Researcher: The target is a SANT domain-containing protein from Mesangiospermae, possibly just one domain of it.

Target sequence: MASSWTPRQNKLFEEALAIHDRETPDRWQNVARVVGKSVEDVKRHYEILKEDIKRIERGQIPLPNYTGS

Starting minibinder, 92 residues: SNNDENLSPAERQKEGRKLLKLYFKLIDKEAAKFAGKVKDPRIKKIKIRHKIPVLKLGSELAAGDLSLSEVKSELDDVLASFVADLERIAAQ

Computed backbone of the complex, before any changes:
């Protein structure tokens, strides 16, 4: 099941990653606080997105189809 | 397609995938130009950070949530922001 993230939450996530760009112990806590999600949710979101980028760069999957076509 | 705004779901998927690959390559090219001047491990991380909104924009085009022109405009903004971030790192 695809993660249920609104466009606003994704925008906040992108901005928080830019502000908290160092691998400090509290990086993900700060990202989660900005987005309004749990630390586990923001970490999972990031890993899923990284994997999707890699698969697309390799030509291995089509884009996600959220409309069910 | 028949040359108007009514892209089929399959056509939106193809356009979205095409734009994703193009802008991923553009981000890689800008990073490579910068890496030839400055060797900084942060370049890889900011590449990934800017590929995330590219992925989301391609998915929104494929879903029919945004038009092709809107997505292209936002993709250009992402690329510009990426270049600005690279320049900010170089100034430090």
């Amino acid at each position: 099941m695809a993660s249920s993230w609104t466009p606003r939450q994704n925008k906040l996530f992108e901005e928080a990653l830019a502000i908290h760009d160092r691998e400090t112990p509290d990086r993900w806590q700060n990202v989660a606080r900005v987005v309004g999600k749990s630390v586990e949710d923001v970490k999972r979101h990031y890993e899923i997105l990284k994997e999707d980028i890699k698969r697309i760069e390799r030509g291995q999957i089509p884009l996600p189809n959220y409309t069910g076509s | 397609s028949n040359n108007d705004e009514n892209l089929s779901p399959a056509e939106r998927q193809k356009e979205g995938r095409k734009l994703l690959k193009l802008y991923f390559k553009l981000i890689d090219k800008e990073a490579a130009k910068f890496a030839g001047k400055v060797k900084d491990p942060r370049i890889k991380k900011i590449k990934i950070r800017h590929k995330i909104p590219v992925l989301k924009l391609g998915s929104e085009l494929a879903a029919g949530d945004l038009s092709l022109s809107e997505v292209k405009s936002e993709l250009d903004d992402v690329l510009a922001s990426f270049v600005a971030d690279l320049e900010r790192i170089a100034a430090q």

How does this design sit on the target?

Modeller: The structures and effects on binding here are a prediction model's presumably reasonable guesses, and none is a measurement. Binder helix 1 lays Q13, R17, L20 and F24 across a greasy patch formed by target I53, I56 and L63. From helix 2, I48, I52 and L55 cover target Y46, L49 and K50, while K45, R49 and K51 form salt bridges with target E23, D21 and E57, respectively.

Researcher: What does K56->F in helix 2 do?

Modeller: It is expected to help. Lysine rests only against target N10, whereas phenylalanine also reaches L49 and Y66, probably covering nonpolar surface that suits a charged side chain poorly. Binder S59 also gains a hydrogen bond to the target's Y66 backbone. This variant becomes the incumbent, the best design so far and the base for further substitutions.

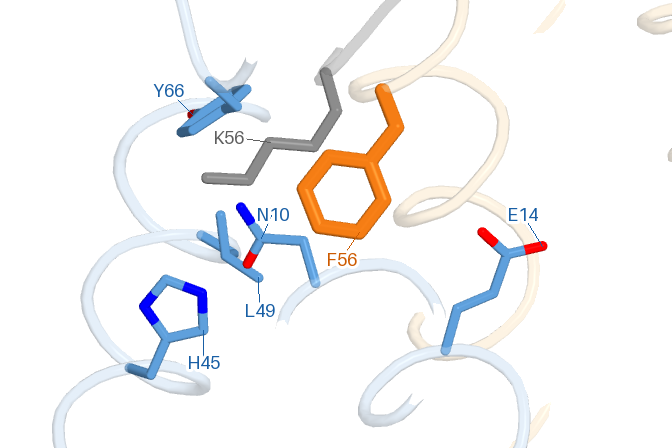
K56->F near target N10, L49 and Y66, with the old side chain gray, the new one orange and target residues blue. Here and below, any dashes link polar atoms that lie close in one sampled model; a bond that most other predictions lack is treated as absent in the text.

Researcher: And L20->H/F56->L?

Modeller: No real change is expected, so the incumbent stays. Position 20 trades a faint touch on target L63 for contact with I56. Leucine at 56 keeps target N10 and L49 and exchanges Y66 for E14, while binder Q13 loses its hold on target L63. A ring may be optional at 56, though the paired substitution clouds that reading.

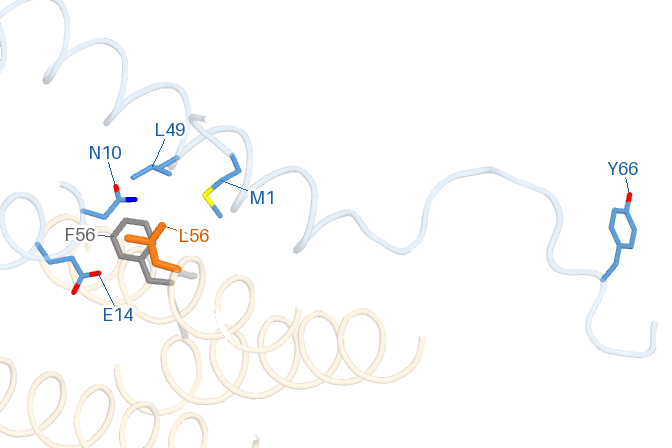
F56->L near target N10, E14, L49 and Y66.

Researcher: What about Q13->R in helix 1?

Modeller: Predicted binding stays level. Glutamine lies against target L63 and hydrogen bonds to its backbone, whereas arginine only grazes it. That bond seems dispensable.

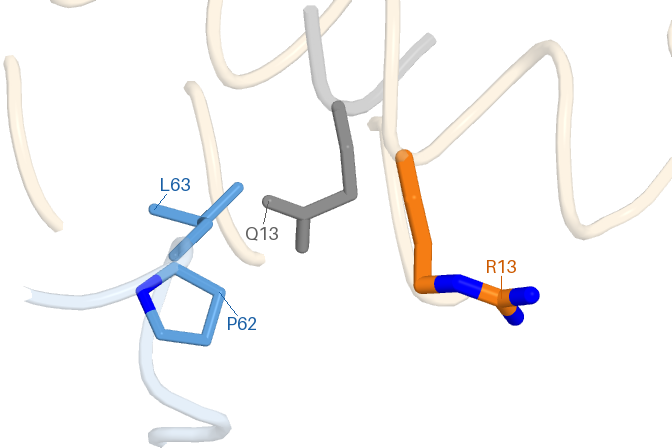
Q13->R beside target P62 and L63.

Researcher: One turn along, R17->N?

Modeller: This is expected to be neutral too. Asparagine keeps arginine's contact with target L63, bonds to its backbone and adds P62. Binder Q13 stops resting against that leucine, which may offset the gain.

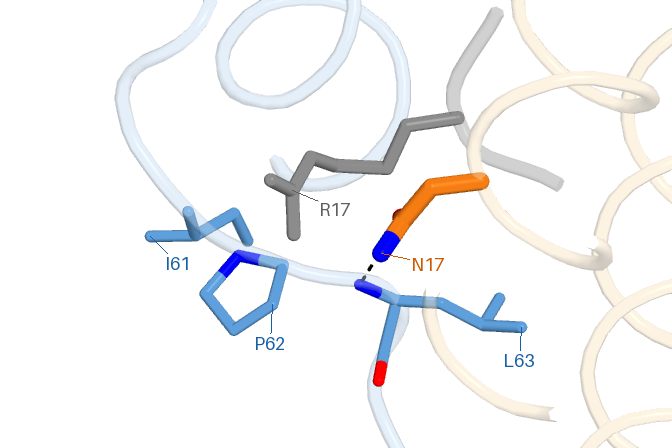
R17->N beside target I61, P62 and L63.

Researcher: How does L55->F in helix 2 fare?

Modeller: It is expected to hurt, so leucine stays. Leucine meets target L49, I53 and Y66. The ring adds D52, I56 and P64 but loses Y66, and binder S59 loses its bond to that tyrosine's backbone. Despite touching more, the ring may disturb the fit of the target's loop.

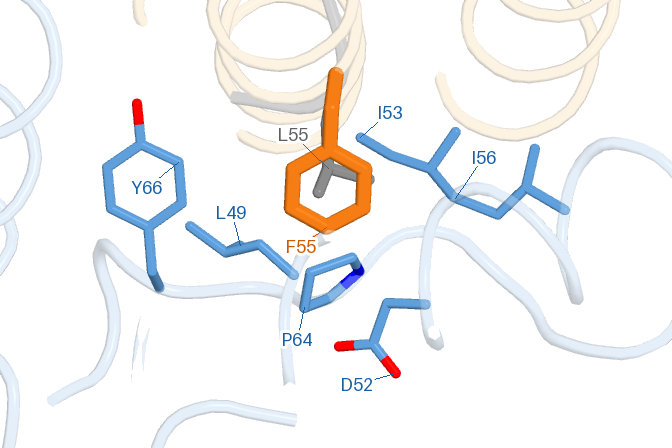
L55->F among target L49, D52, I53, I56, P64 and Y66.

Researcher: What happens with R17->L?

Modeller: The prediction is essentially unchanged. Leucine leans on target L63 as arginine does, suggesting that this contact needs no charge. A new salt bridge between binder R88 and target D21 brings no evident benefit.

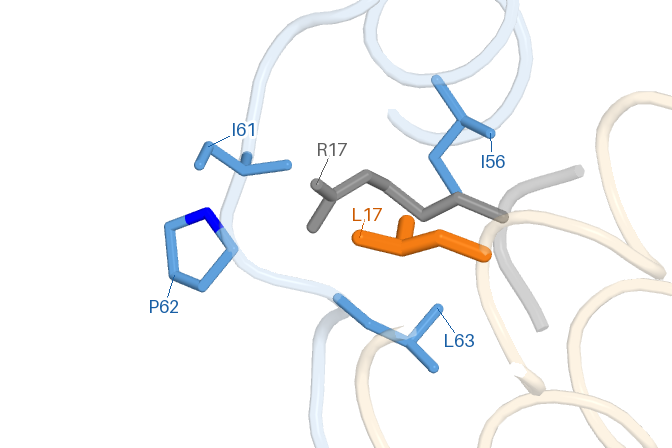
R17->L near target I56, I61, P62 and L63.

Researcher: And K45->M/I48->A, both in helix 2?

Modeller: Together they are expected neither to help nor to hurt. Methionine gives up the salt bridge to target E23 but lies along D21, R22 and E23. Alanine hardly reaches target Y46 and K50, which isoleucine covers. Either the effects cancel or both are small.

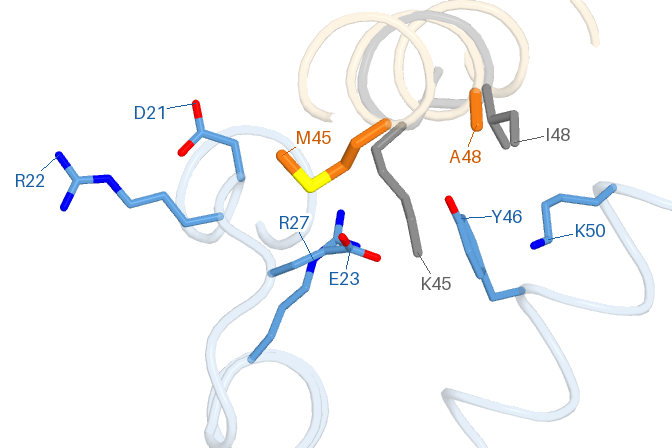
K45->M/I48->A near target D21, R22, E23, Y46 and K50.

Researcher: What of K21->I/R49->I?

Modeller: That variant is predicted to match the incumbent. In helix 1, position 21 loosens its contact with target I56. Isoleucine at 49 keeps arginine's contacts with target L17 and A18 and adds D21, so a nonpolar side chain appears adequate there.

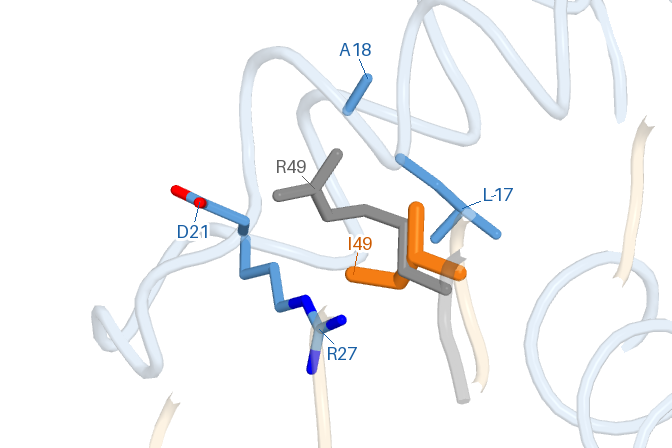
R49->I near target L17, A18 and D21.

Researcher: How about E60->D in helix 2?

Modeller: No effect is expected. Both acids only brush target T67, so shortening the side chain alters little.

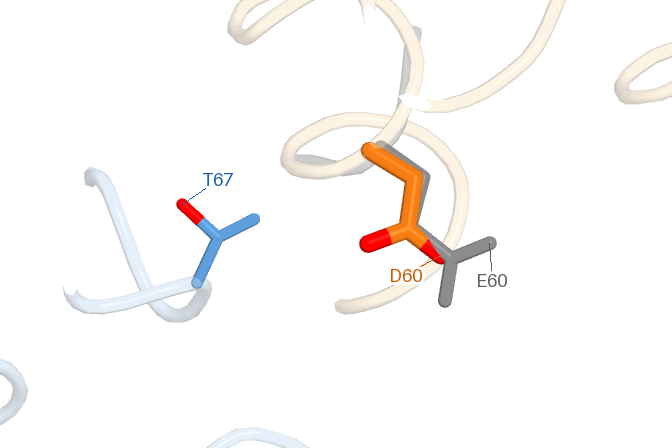
E60->D beside target T67.

Researcher: Over in helix 3, I89->E?

Modeller: This substitution is expected to help, and it joins F56 in the incumbent. Isoleucine has no lasting contact with the target, but glutamate forms a salt bridge with target R22. Binder R42 also engages that loop, resting on R22 and making a salt bridge and a backbone hydrogen bond with D21. This polar network plausibly outweighs the contacts lost between binder P53 and target E14, and between binder L55 and target L49.

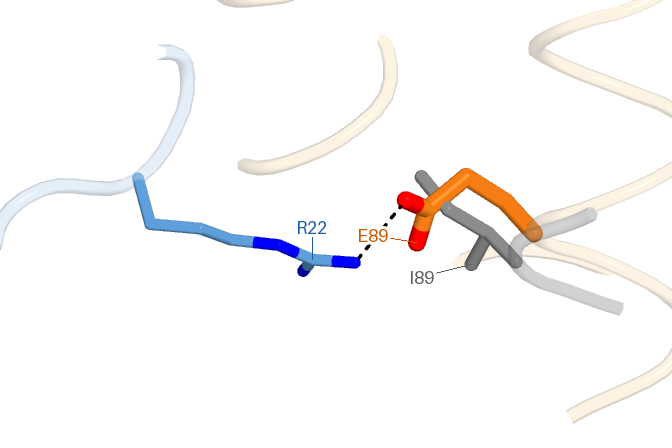
I89->E beside target R22.

Researcher: In the same helix, D85->E?

Modeller: Expected binding holds steady, and D85 is retained. Aspartate makes no consistent target contact. The longer glutamate approaches target D21, another negative charge, and finds no favorable partner.

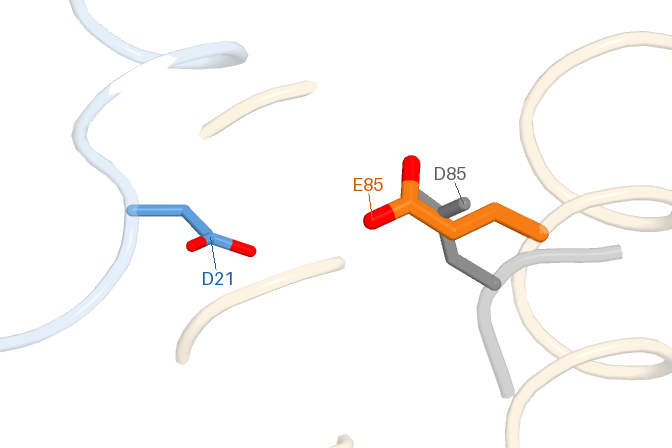
D85->E near target D21.

Researcher: What does R49->T/E60->A do?

Modeller: The pair is expected to make little difference. Threonine still meets target L17 and A18 but gives up arginine's salt bridge to D21. Binder K45 gains a hydrogen bond to that aspartate's backbone, perhaps compensating. Position 60 goes from no stable contact to skimming target T67.

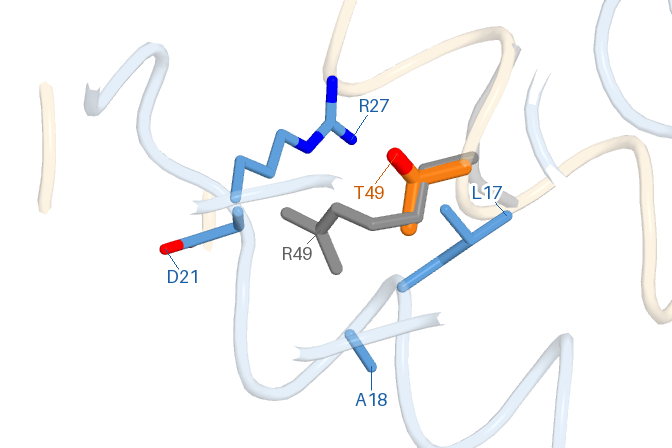
R49->T near target L17, A18 and D21.

Researcher: And R17->Y/L55->M?

Modeller: These are expected to help, and both enter the incumbent. Tyrosine lies against target P62 and L63, where arginine meets I61 and L63. Leucine at 55 contacts only target Y66 in this background, while methionine also reaches L49, D52, I53 and I56. Its flexible chain may fit that surface well, but neither substitution appears alone, so the credit belongs to the pair.

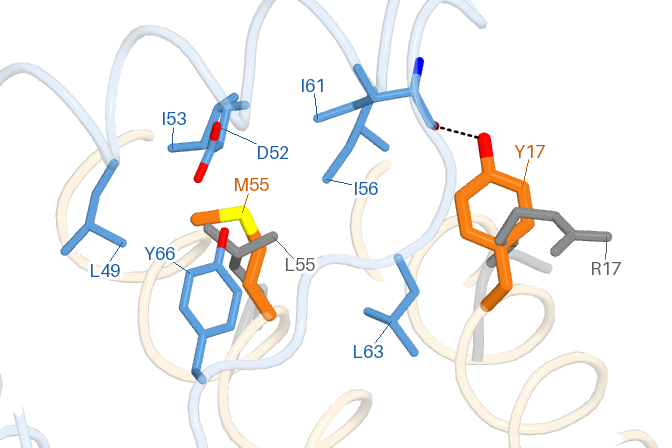
R17->Y/L55->M among target L49, D52, I53, I56, L63 and Y66.

Researcher: What about D28->E in helix 1?

Modeller: It is predicted to be neutral. Either acid sits near target E57, so any repulsion presumably remains.

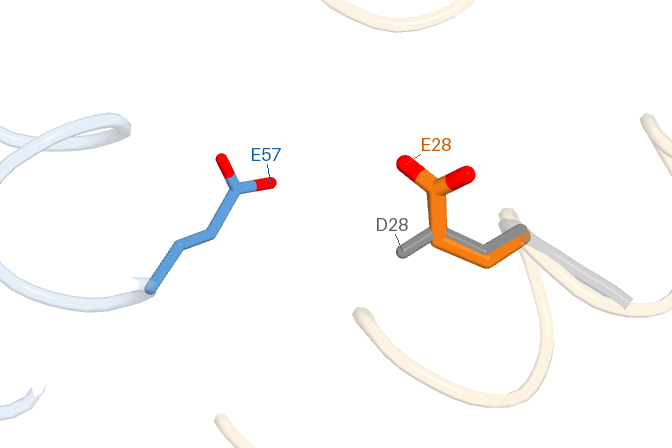
D28->E near target E57.

Researcher: How does M55->Y compare?

Modeller: Tyrosine is expected to hurt, so methionine stays. It gains a hydrogen bond to target D52 but loses I53 and Y66. Binder F56 also loses target Y66, and binder S59 its bond to the target's P64 backbone. As with phenylalanine, a rigid ring at 55 seems to unsettle the neighboring loop contacts.

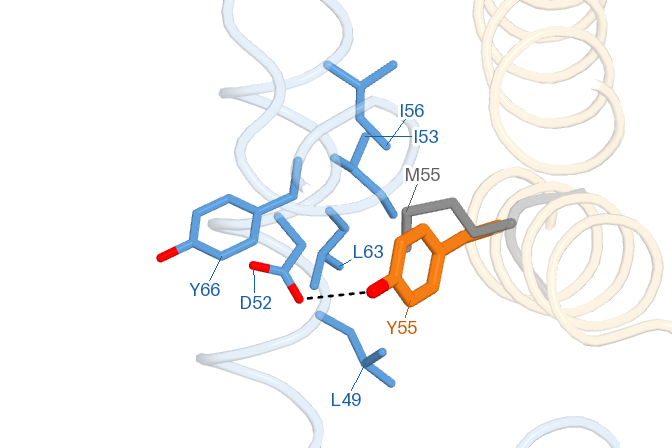
M55->Y among target L49, D52, I53, I56 and Y66.

Researcher: And G16->A in helix 1?

Modeller: The expected effect is negligible. Alanine generally suits helices, but like glycine it scarcely reaches target L63. Binder L20 picks up contact with that leucine, to no clear advantage.

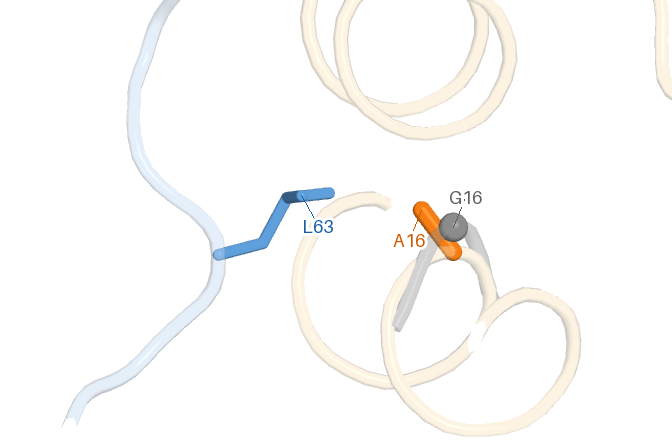
G16->A beside target L63.

Researcher: What happens with F56->D?

Modeller: This one is expected to hurt, and F56 is kept. Aspartate gives up the ring's contacts with target N10, L49 and Y66 and puts a negative charge near E14. The binder shifts position, and its Y17, M55 and S59 lose contacts with the target's loop. Lost nonpolar contact and charge repulsion probably both contribute.

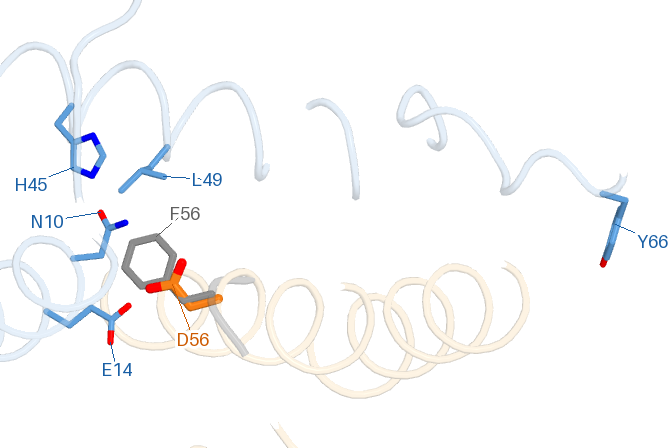
F56->D near target N10, E14, L49 and Y66.

Researcher: What of L20->V in helix 1?

Modeller: Predicted binding is about the same. Leucine contacts target I56 and valine contacts L63 instead, exchanging one greasy partner for another.

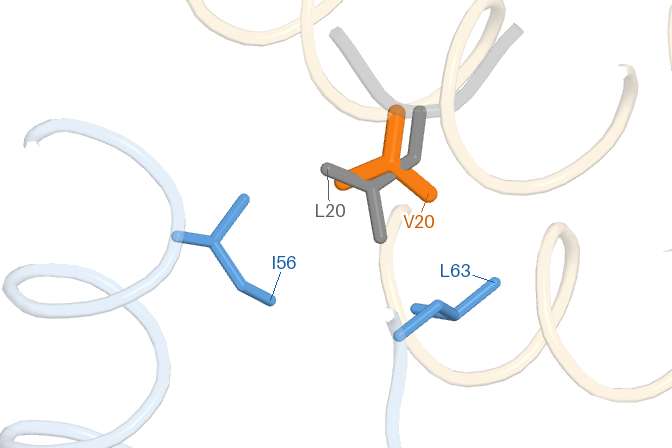
L20->V near target I56 and L63.

Researcher: And F24->Y/A35->K?

Modeller: The combination is expected to hurt, so neither is kept. Both rings at 24 lie against target I53, I56 and E57, and binder loop position 35 has no persistent target contact either way. The contacts do not explain the result, and neither substitution can be singled out.

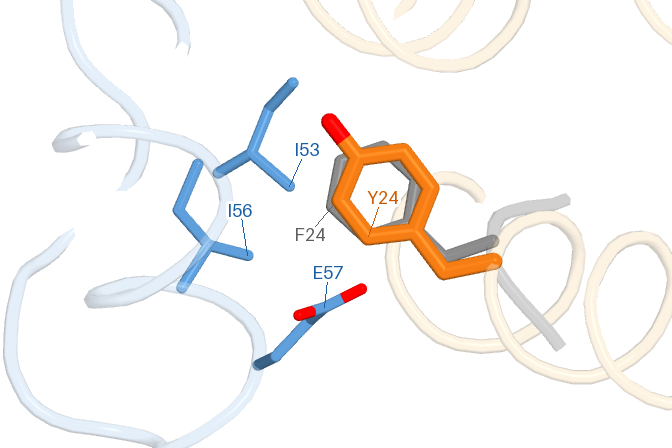
F24->Y beside target I53, I56 and E57.

Researcher: Which design ranks best overall?

Modeller: The one carrying R17->Y/L55->M/K56->F/I89->E. It is predicted to bind far better than the start, and its interface is modelled with confidence.

Its sequence: SNNDENLSPAERQKEGYKLLKLYFKLIDKEAAKFAGKVKDPRIKKIKIRHKIPVMFLGSELAAGDLSLSEVKSELDDVLASFVADLEREAAQ

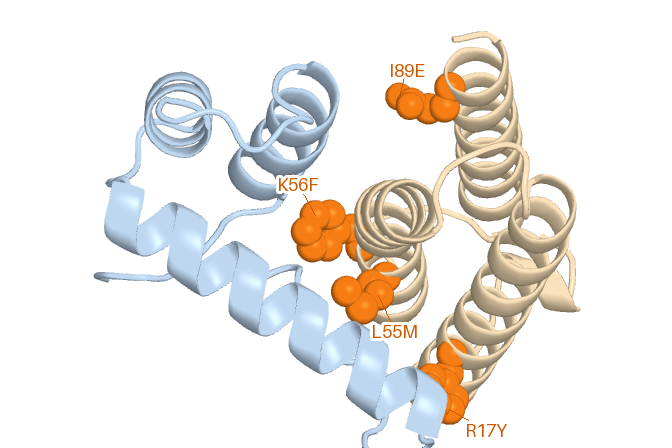
The whole complex, with the target pale blue, the binder pale orange and the side chains from R17->Y/L55->M/K56->F/I89->E as orange spheres.

Researcher: What does this target want from a binder?

Modeller: The predictions favor nonpolar cover over target L49, I53, I56 and Y66, supplied by binder F24, I52, M55 and F56. Binder position 56 does best with a sizeable hydrophobic side chain, phenylalanine or possibly leucine. Flexible methionine at 55 is favored together with tyrosine at 17, which lies on target P62 and L63. Around that core, the predictions favor an acid at binder 89 facing target R22, accompanied by binder R42 pairing with target D21 and binder S59 bonding to the backbone of target P64 and Y66.

They argue against lysine or aspartate at binder 56, aromatic rings at 55, and the F24->Y/A35->K pair. Binder positions 13, 16, 20, 28, 49, 60 and 85 tolerate the substitutions examined without predicted gain. Extra contacts alone are a poor guide, especially when they come at the expense of those with target Y66.